A phenylalanine on a helix of the target, a winged helix-turn-helix domain-containing protein from Hyphomicrobiales, distinguishes a site it shares with several charged residues. The binder is a 121-residue nanobody, numbered sequentially rather than by an antibody scheme. All structures and binding outcomes here come from computation, not experiment.

Target sequence: DNKKDRKIYSFGEWVLNVKLRRLTYGEDQEVKLTAGEFNLLAAFLRAPRQVLSREQLLSASRVHDEEVFDRSIDVLILRLRRKLERDPSKPTLIKTERGAGYVFDADVEVTYKGGRKV

Starting nanobody: QVQLVESGGGLVQAGGSLRLSCAASGYTSSIIAMGWFRQAPGKEREGVAAMFFKEDIALYADSVKGRFTISRDKGKNTVYLQMDSLKPEDTATYYCAALILGDDFTLEKQWGQGTQVTVSS

The predicted pose of the binder on its target:
């Protein structure tokens, strides 16, 4: 079995199911993510409270497969904030670290389908 | 509320050059990037180049890297596409586009009318 495929991330009321590439808020509100958005969010959730540089985020998000307007990390951050933040103009989850990159500022819980915790 | 005016298209022989320009007017403070897309008959519109204003970064489709250069006038919302070493495959209608950040933080594209570029062999 591939344990990566069973991984579930939880942060606040959000749940990301890695196998299904599915983000939900609360019990039943699905929020659709593009491939780049999913990869970017997953990178943050693997390293909560750690500053990730634009180079690290570029590598993780695989934006080189996107259209030219969507190949900017800063654009992907704007799109992700619009979907996750209560007020994208005052982000609390995805914070900018000026000159260094971005940081995901939340407690992140990892579980696996089938009840086993990491 | 953003208007885009393109110019510079035309007919050119293979190996030649053209320079496209696109000027934006209206509520231009909402523009975060400008770029060029192209569409040949029977094909989907594809991104060619983009200039991100805050980052001052230019990005290109693989098919045009090394031949096309996007640039801007600092302090103006005008972008240029210098197209060198043109090939018949570059023949298409070229569209200027602006990436607009709305008040609700949505991102939308605004399009110009298009200008024809024809490269003869």
């Amino acid at each position: 079995d591939n344990k990566k495929d069973r991984k579930i991330y939880s942060f606040g009321e959000w749940v990301l199911n890695v196998k299904l590439r599915r983000l939900t808020y609360g019990e039943d509100q699905e929020v659709k993510l593009t491939a780049g958005e999913f990869n970017l969010l997953a990178a943050f959730l693997r390293a909560p409270r750690q500053v990730l540089s634009r180079e690290q985020l570029l590598s993780a998000s695989r934006v080189h497969d996107e259209e030219v307007f969507d190949r900017s990390i800063d654009v992907l951050i704007l799109r992700l904030r619009r979907k996750l933040e209560r007020d994208p103009s005052k982000p609390t989850l995805i914070k900018t670290e000026r000159g260094a990159g971005y940081v995901f500022d939340a407690d992140v819980e990892v579980t696996y389908k089938g009840g086993r915790k990491v | 509320q953003v208007q885009l005016v393109e110019s510079g298209g035309g007919l050119v022989q293979a190996g030649g050059s053209l320079r496209l320009s696109c000027a934006a007017s209206g509520y231009t403070s909402s523009i975060i990037a400008m770029g060029w897309f192209r569409q040949a008959p029977g094909k989907e519109r594809e991104g060619v180049a983009a200039m991100f204003f805050k980052e001052d970064i230019a990005l290109y489709a693989d098919s045009v890297k090394g031949r096309f250069t996007i640039s801007r006038d600092k302090g103006k919302n005008t972008v240029y596409l210098q197209m060198d070493s043109l090939k018949p495959e570059d023949t298409a209608t070229y569209y200027c586009a602006a990436l607009i950040l709305g008040d609700d933080f949505t991102l939308e594209k605004q399009w110009g009318q298009g200008t024809q570029v024809t490269v003869s062999s």

Initially, binder Ala33, Phe37, Ala50, Phe52, Ala97, Leu99 and Lys109 surround target Phe69. CDR2 also reaches target Arg71 and Asp74, while CDR3 extends toward target Arg79, Arg82, Pro88 and Ser89. Each candidate carries substitutions in the nanobody and is compared with the parent, the best design so far.

With Leu99 to Val in CDR3, predicted affinity is sharply down. The parent's leucine rests against target Phe69 and Val75, whereas the candidate cannot be placed reliably. The shorter valine may leave this hydrophobic junction underfilled.

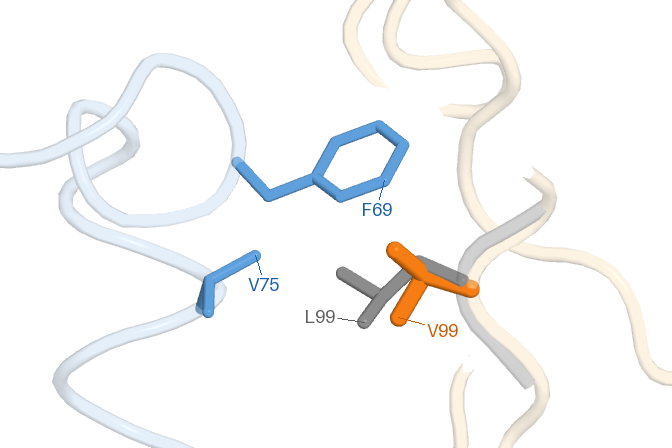
Leu99 to Val, overlaid on the parent's pose near target Phe69 and Val75, with the old side chain gray, the new one orange and target residues blue. Only one of the repeated predictions is pictured each time, with dashes for its possible hydrogen bonds; the discussion ignores those that don't recur across predictions.

What Glu55 to Tyr and Ile57 to Glu, both in CDR2, do to predicted binding is strengthen it. Glu55 lies against the similarly charged target Asp74; tyrosine only grazes Asp74 and Arg54. Ile57 has no persistent partner, but Glu57 forms a salt bridge with target Arg54, although it too sits near Asp74. Either relieved repulsion or the new charge pair could contribute. This candidate becomes the parent.

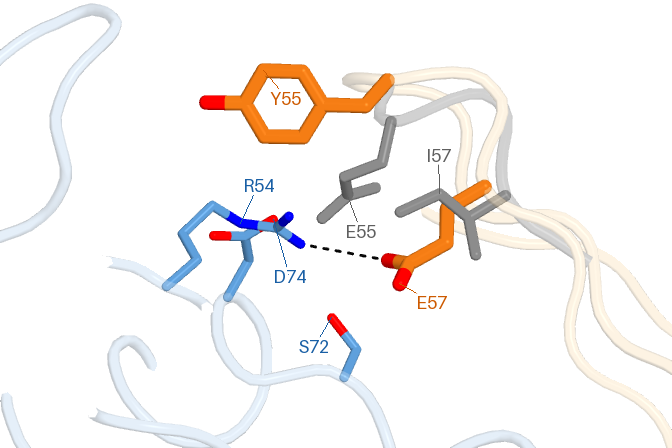
Glu55 to Tyr and Ile57 to Glu, with target Arg54, Ser72 and Asp74.

The effect of Ala50 to Trp in CDR2 and Phe105 to Val in CDR3 on modelled binding is strongly detrimental. In the parent, Ala50 meets target Val68 and Phe69, and Phe105 lies against target Arg82, Pro88 and Ser89. No dependable complex emerges for the candidate. Crowding by tryptophan and loss of the aromatic surface are both plausible causes.

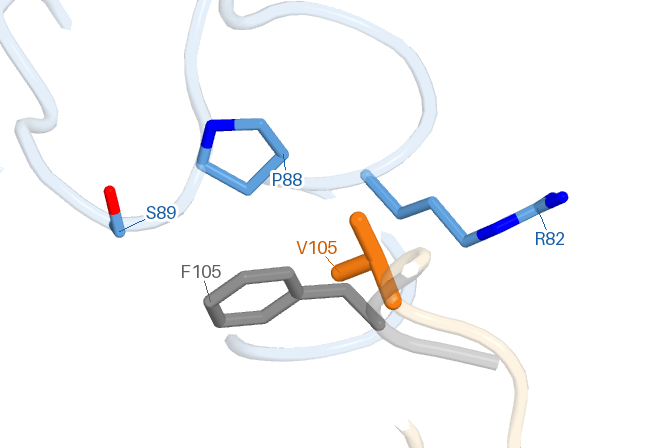
Phe105 to Val, overlaid on the parent's pose near target Arg82, Pro88 and Ser89.

For Glu57 to Ile with Phe105 to Met, predicted affinity is down. Restoring isoleucine removes the salt bridge to target Arg54. Methionine keeps target Pro88 and Ser89 but loses Arg82, which gains a hydrogen bond from binder Thr106. That bond apparently does not offset the combined changes.

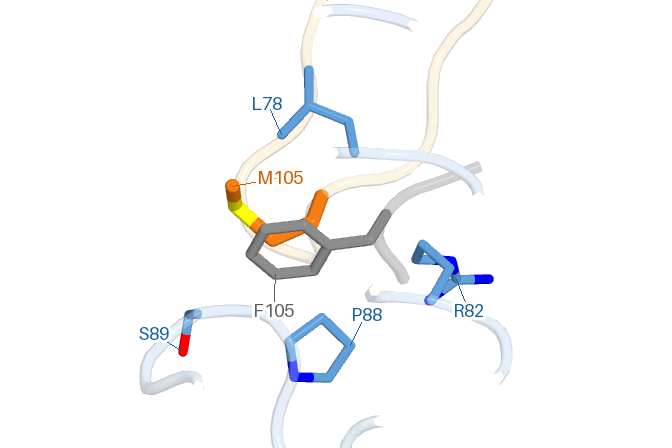
Phe105 to Met, with target Leu78, Arg82, Pro88 and Ser89.

What Glu57 to Tyr and Leu59 to Arg in CDR2 do to computed binding is weaken it greatly. Tyr57 gives up the bridge to target Arg54 and merely brushes Ser72. Arg59 retains leucine's contact with target Arg71 but brings positive charges together, a likely penalty that this pair cannot isolate.

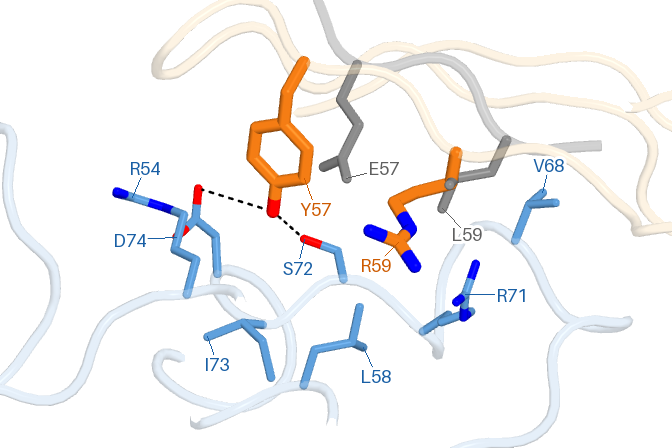
Glu57 to Tyr and Leu59 to Arg, with target residues including Arg54, Arg71, Ser72 and Asp74.

The effect of Gly35 to Asp in CDR1 and Phe105 to His on predicted binding is severely detrimental, and the candidate's placement is uncertain. The parent's Gly35 just reaches target Phe69, so aspartate may force charge into a tight, nonpolar space. Histidine, smaller and more polar than phenylalanine, might also suit target Arg82, Pro88 and Ser89 less well.

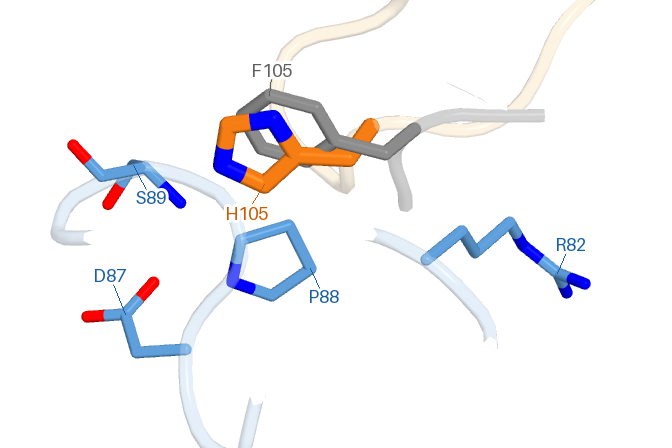
Phe105 to His, overlaid on the parent's pose near target Arg82, Asp87, Pro88 and Ser89.

With Thr106 to Ser and Leu107 to Asp in CDR3, predicted affinity is up. Serine preserves threonine's contact with target Arg82, while aspartate turns leucine's contact with target Arg79 into a salt bridge. Binder Tyr55 and Leu99 also settle against target Asp74 and Val75, respectively. Charge pairing is an attractive explanation, though neither substitution is tested alone. Both pass into the new parent.

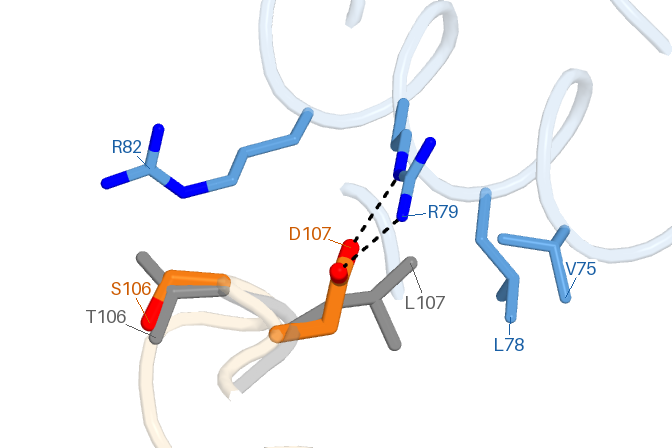
Thr106 to Ser and Leu107 to Asp, with target Val75, Leu78, Arg79 and Arg82.

What Ala58 to Pro in CDR2 does to modelled binding is leave it about as it is. Neither residue consistently touches the target, and a new contact between binder Lys54 and target Asp74 brings no evident benefit. The parent keeps alanine.

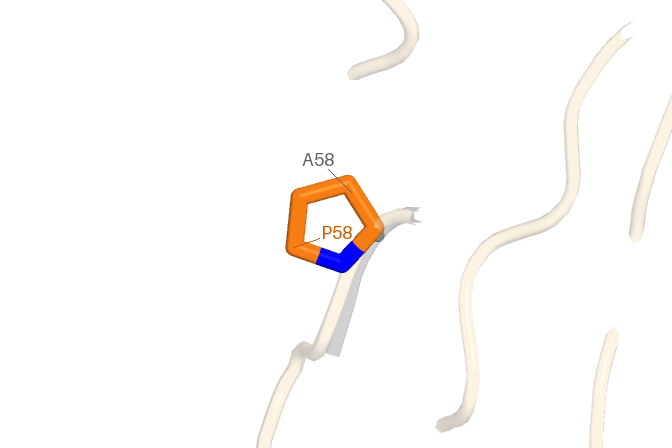
Ala58 to Pro, with no target residue close enough to draw.

The effect of Met34 to Asp in CDR1 and Tyr55 to Asn on predicted binding is detrimental. Position 34 is only marginally in contact with target Phe69 either way. Asparagine skims target Arg54 and Asp74, where tyrosine makes fuller contact, while binder Leu101 gains target Leu78. The smaller surface at 55 may matter, as may a charge at 34, which usually faces the nanobody's core.

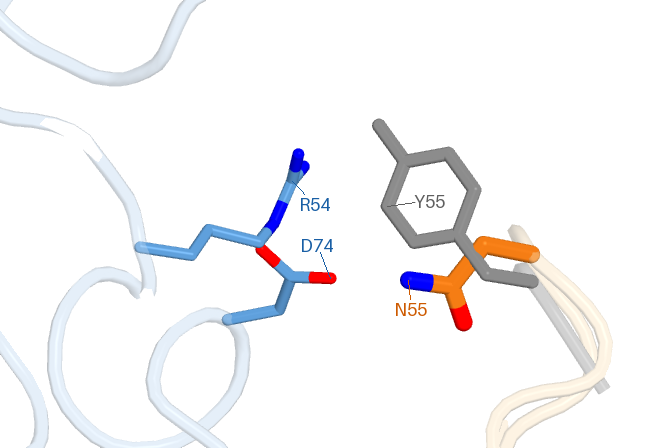
Tyr55 to Asn, with target Arg54 and Asp74.

For Phe52 to Met in CDR2 with Ser106 to Asp, computed affinity is far down. Methionine retains target Phe69, Ser72 and Val75, though without a ring, and binder Leu59 gains Ser72. Asp106 loses serine's contact with target Arg82, and binder Asp104 loses both its salt bridge and its backbone hydrogen bond to that arginine. Adjacent acids may unsettle the loop, but the methionine could share responsibility.

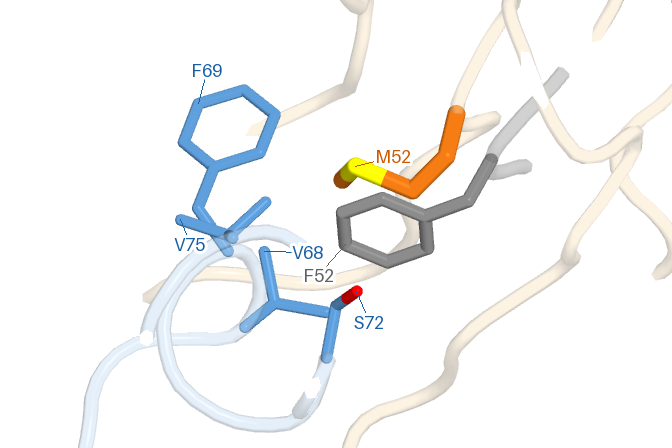
Phe52 to Met, with target Val68, Phe69, Ser72 and Val75.

What Gly102 to Leu in CDR3 does to predicted binding is strengthen it. Neither residue has a lasting target partner, so contacts do not explain the gain. Replacing flexible glycine might restrain the loop. The leucine is carried forward.

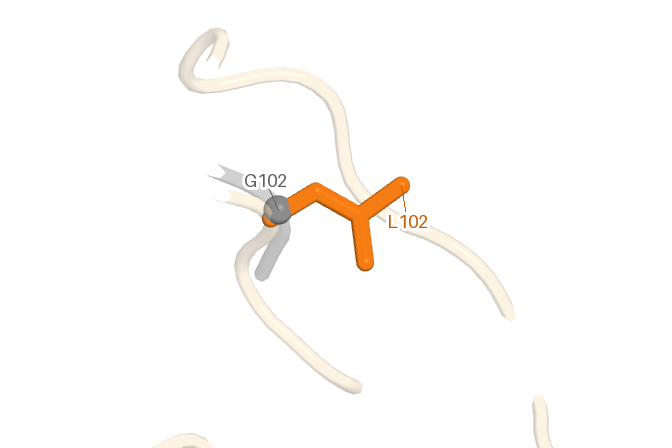
Gly102 to Leu, with no target residue near enough to show.

The effect of Leu99 to Tyr on modelled binding is strongly detrimental. Tyrosine keeps target Phe69 and Val75 and adds a hydrogen bond to Arg79. However, binder Ala33, Ala50 and Phe105 lose target Phe69, Val68 and Arg82, respectively, suggesting that the larger ring wedges the surfaces apart.

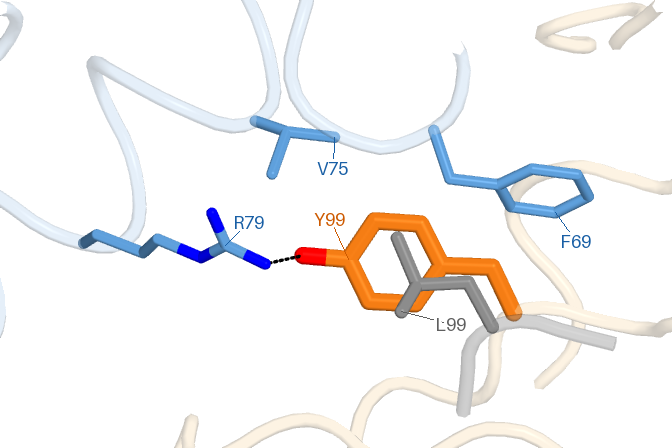
Leu99 to Tyr, with target Phe69, Val75 and Arg79.

With Asp104 to Gln in CDR3, predicted affinity is steeply down. Aspartate holds target Arg82 through a salt bridge and a backbone hydrogen bond; neutral glutamine instead contacts target Ser89. Binder Phe105 loses Ser89 and binder Ser106 loses Arg82, although Leu101 gains target Leu78. The aspartate thus appears to anchor this stretch of loop.

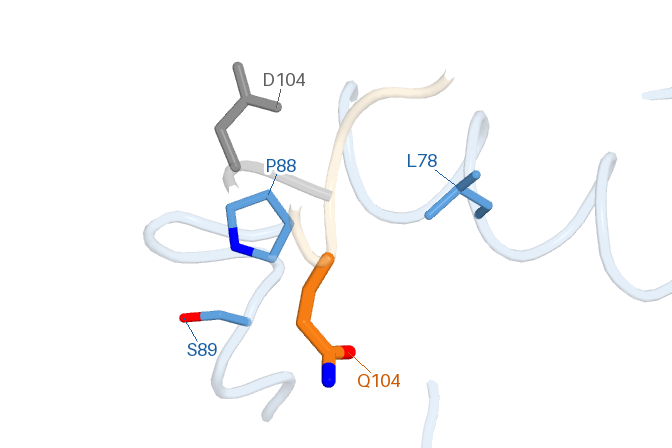
Asp104 to Gln, with the parent overlaid on the candidate's pose near target Leu78, Pro88 and Ser89.

What Ala97 to Asn in CDR3 does to computed binding is weaken it greatly. Both residues contact target Phe69, so the contacts alone give no explanation. A larger, polar amide probably fits poorly beside the ring.

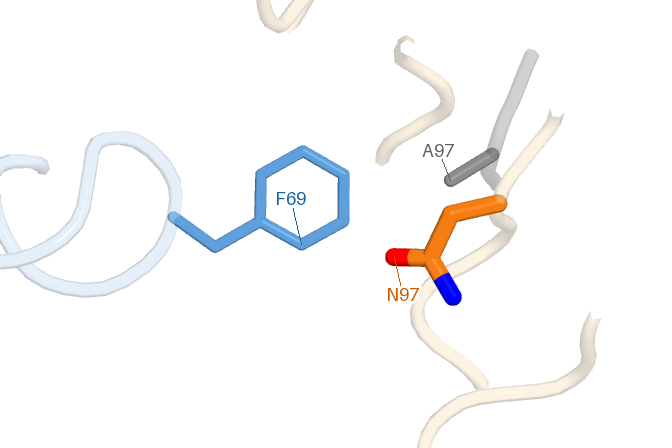
Ala97 to Asn, with target Phe69.

The effect of Glu57 to Asn on predicted binding is essentially neutral. In this parent, glutamate no longer shows its bridge to target Arg54 but remains near Asp74; asparagine removes the like charge and lightly touches Arg54. The acid seems dispensable here, although the parent retains it.

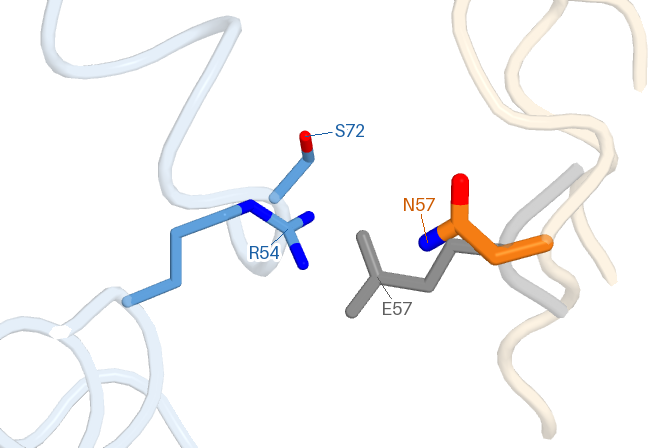
Glu57 to Asn, with target Arg54 and Ser72.

For Leu99 to Trp with Phe105 to Ile, predicted affinity is sharply down, and no trustworthy arrangement is found. Tryptophan may overfill leucine's space beside target Phe69 and Val75, while isoleucine lacks the flat face that phenylalanine offers target Arg82, Pro88 and Ser89.

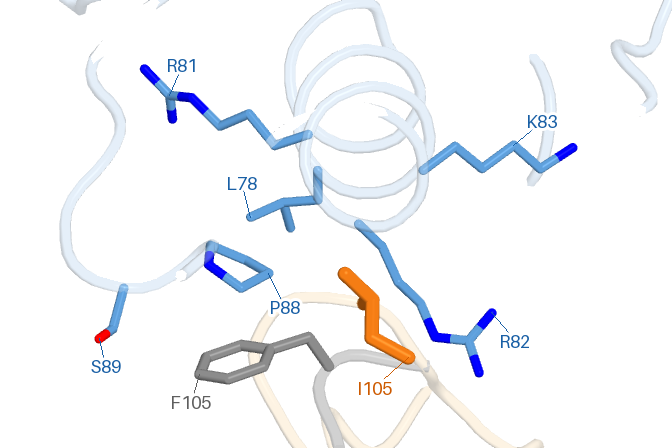
Phe105 to Ile, overlaid on the parent's pose near target residues including Arg82, Pro88 and Ser89.

The best design combines Glu55 to Tyr, Ile57 to Glu, Gly102 to Leu, Thr106 to Ser and Leu107 to Asp. It is predicted to bind far better than the starting nanobody, through a confidently modelled interface.

Final nanobody: QVQLVESGGGLVQAGGSLRLSCAASGYTSSIIAMGWFRQAPGKEREGVAAMFFKYDEALYADSVKGRFTISRDKGKNTVYLQMDSLKPEDTATYYCAALILLDDFSDEKQWGQGTQVTVSS

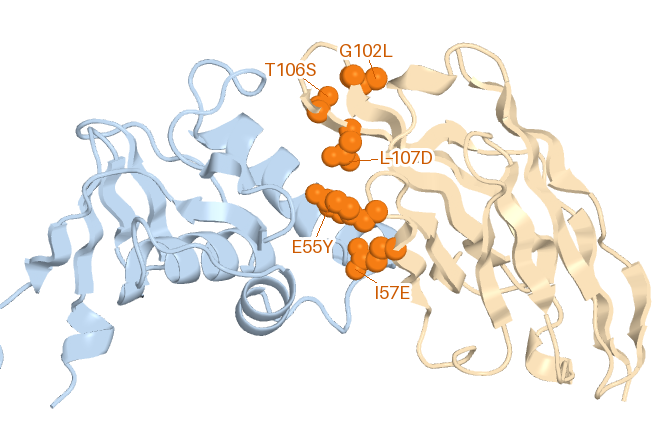
The final complex, with the target pale blue, the binder pale orange and side chains that differ from the start as orange spheres.

The predictions favor a closely fitted, largely nonpolar pocket around target Phe69, with leucine at binder position 99 and alanine at 97. Smaller or larger replacements at 99, and asparagine at 97, fare badly. Gly35, Ala50 and Phe52 also appear worth keeping, although each is changed only in a pair.

Along the target's basic helix, the predictions favor binder Asp104 opposite Arg82 and, with less certainty, Asp107 opposite Arg79. Between them they favor phenylalanine at 105, reaching target Pro88 and Ser89, and serine rather than another acid at 106, both on evidence from paired substitutions. Binder Leu102 helps without direct contact. Near target Arg54 and Asp74, the favored designs carry tyrosine at 55 and either glutamate or asparagine at 57. Extra bulk or polarity in the Phe69 pocket, loss of the Arg82 anchor and, probably, added positive charge against target Arg71 are the changes to avoid.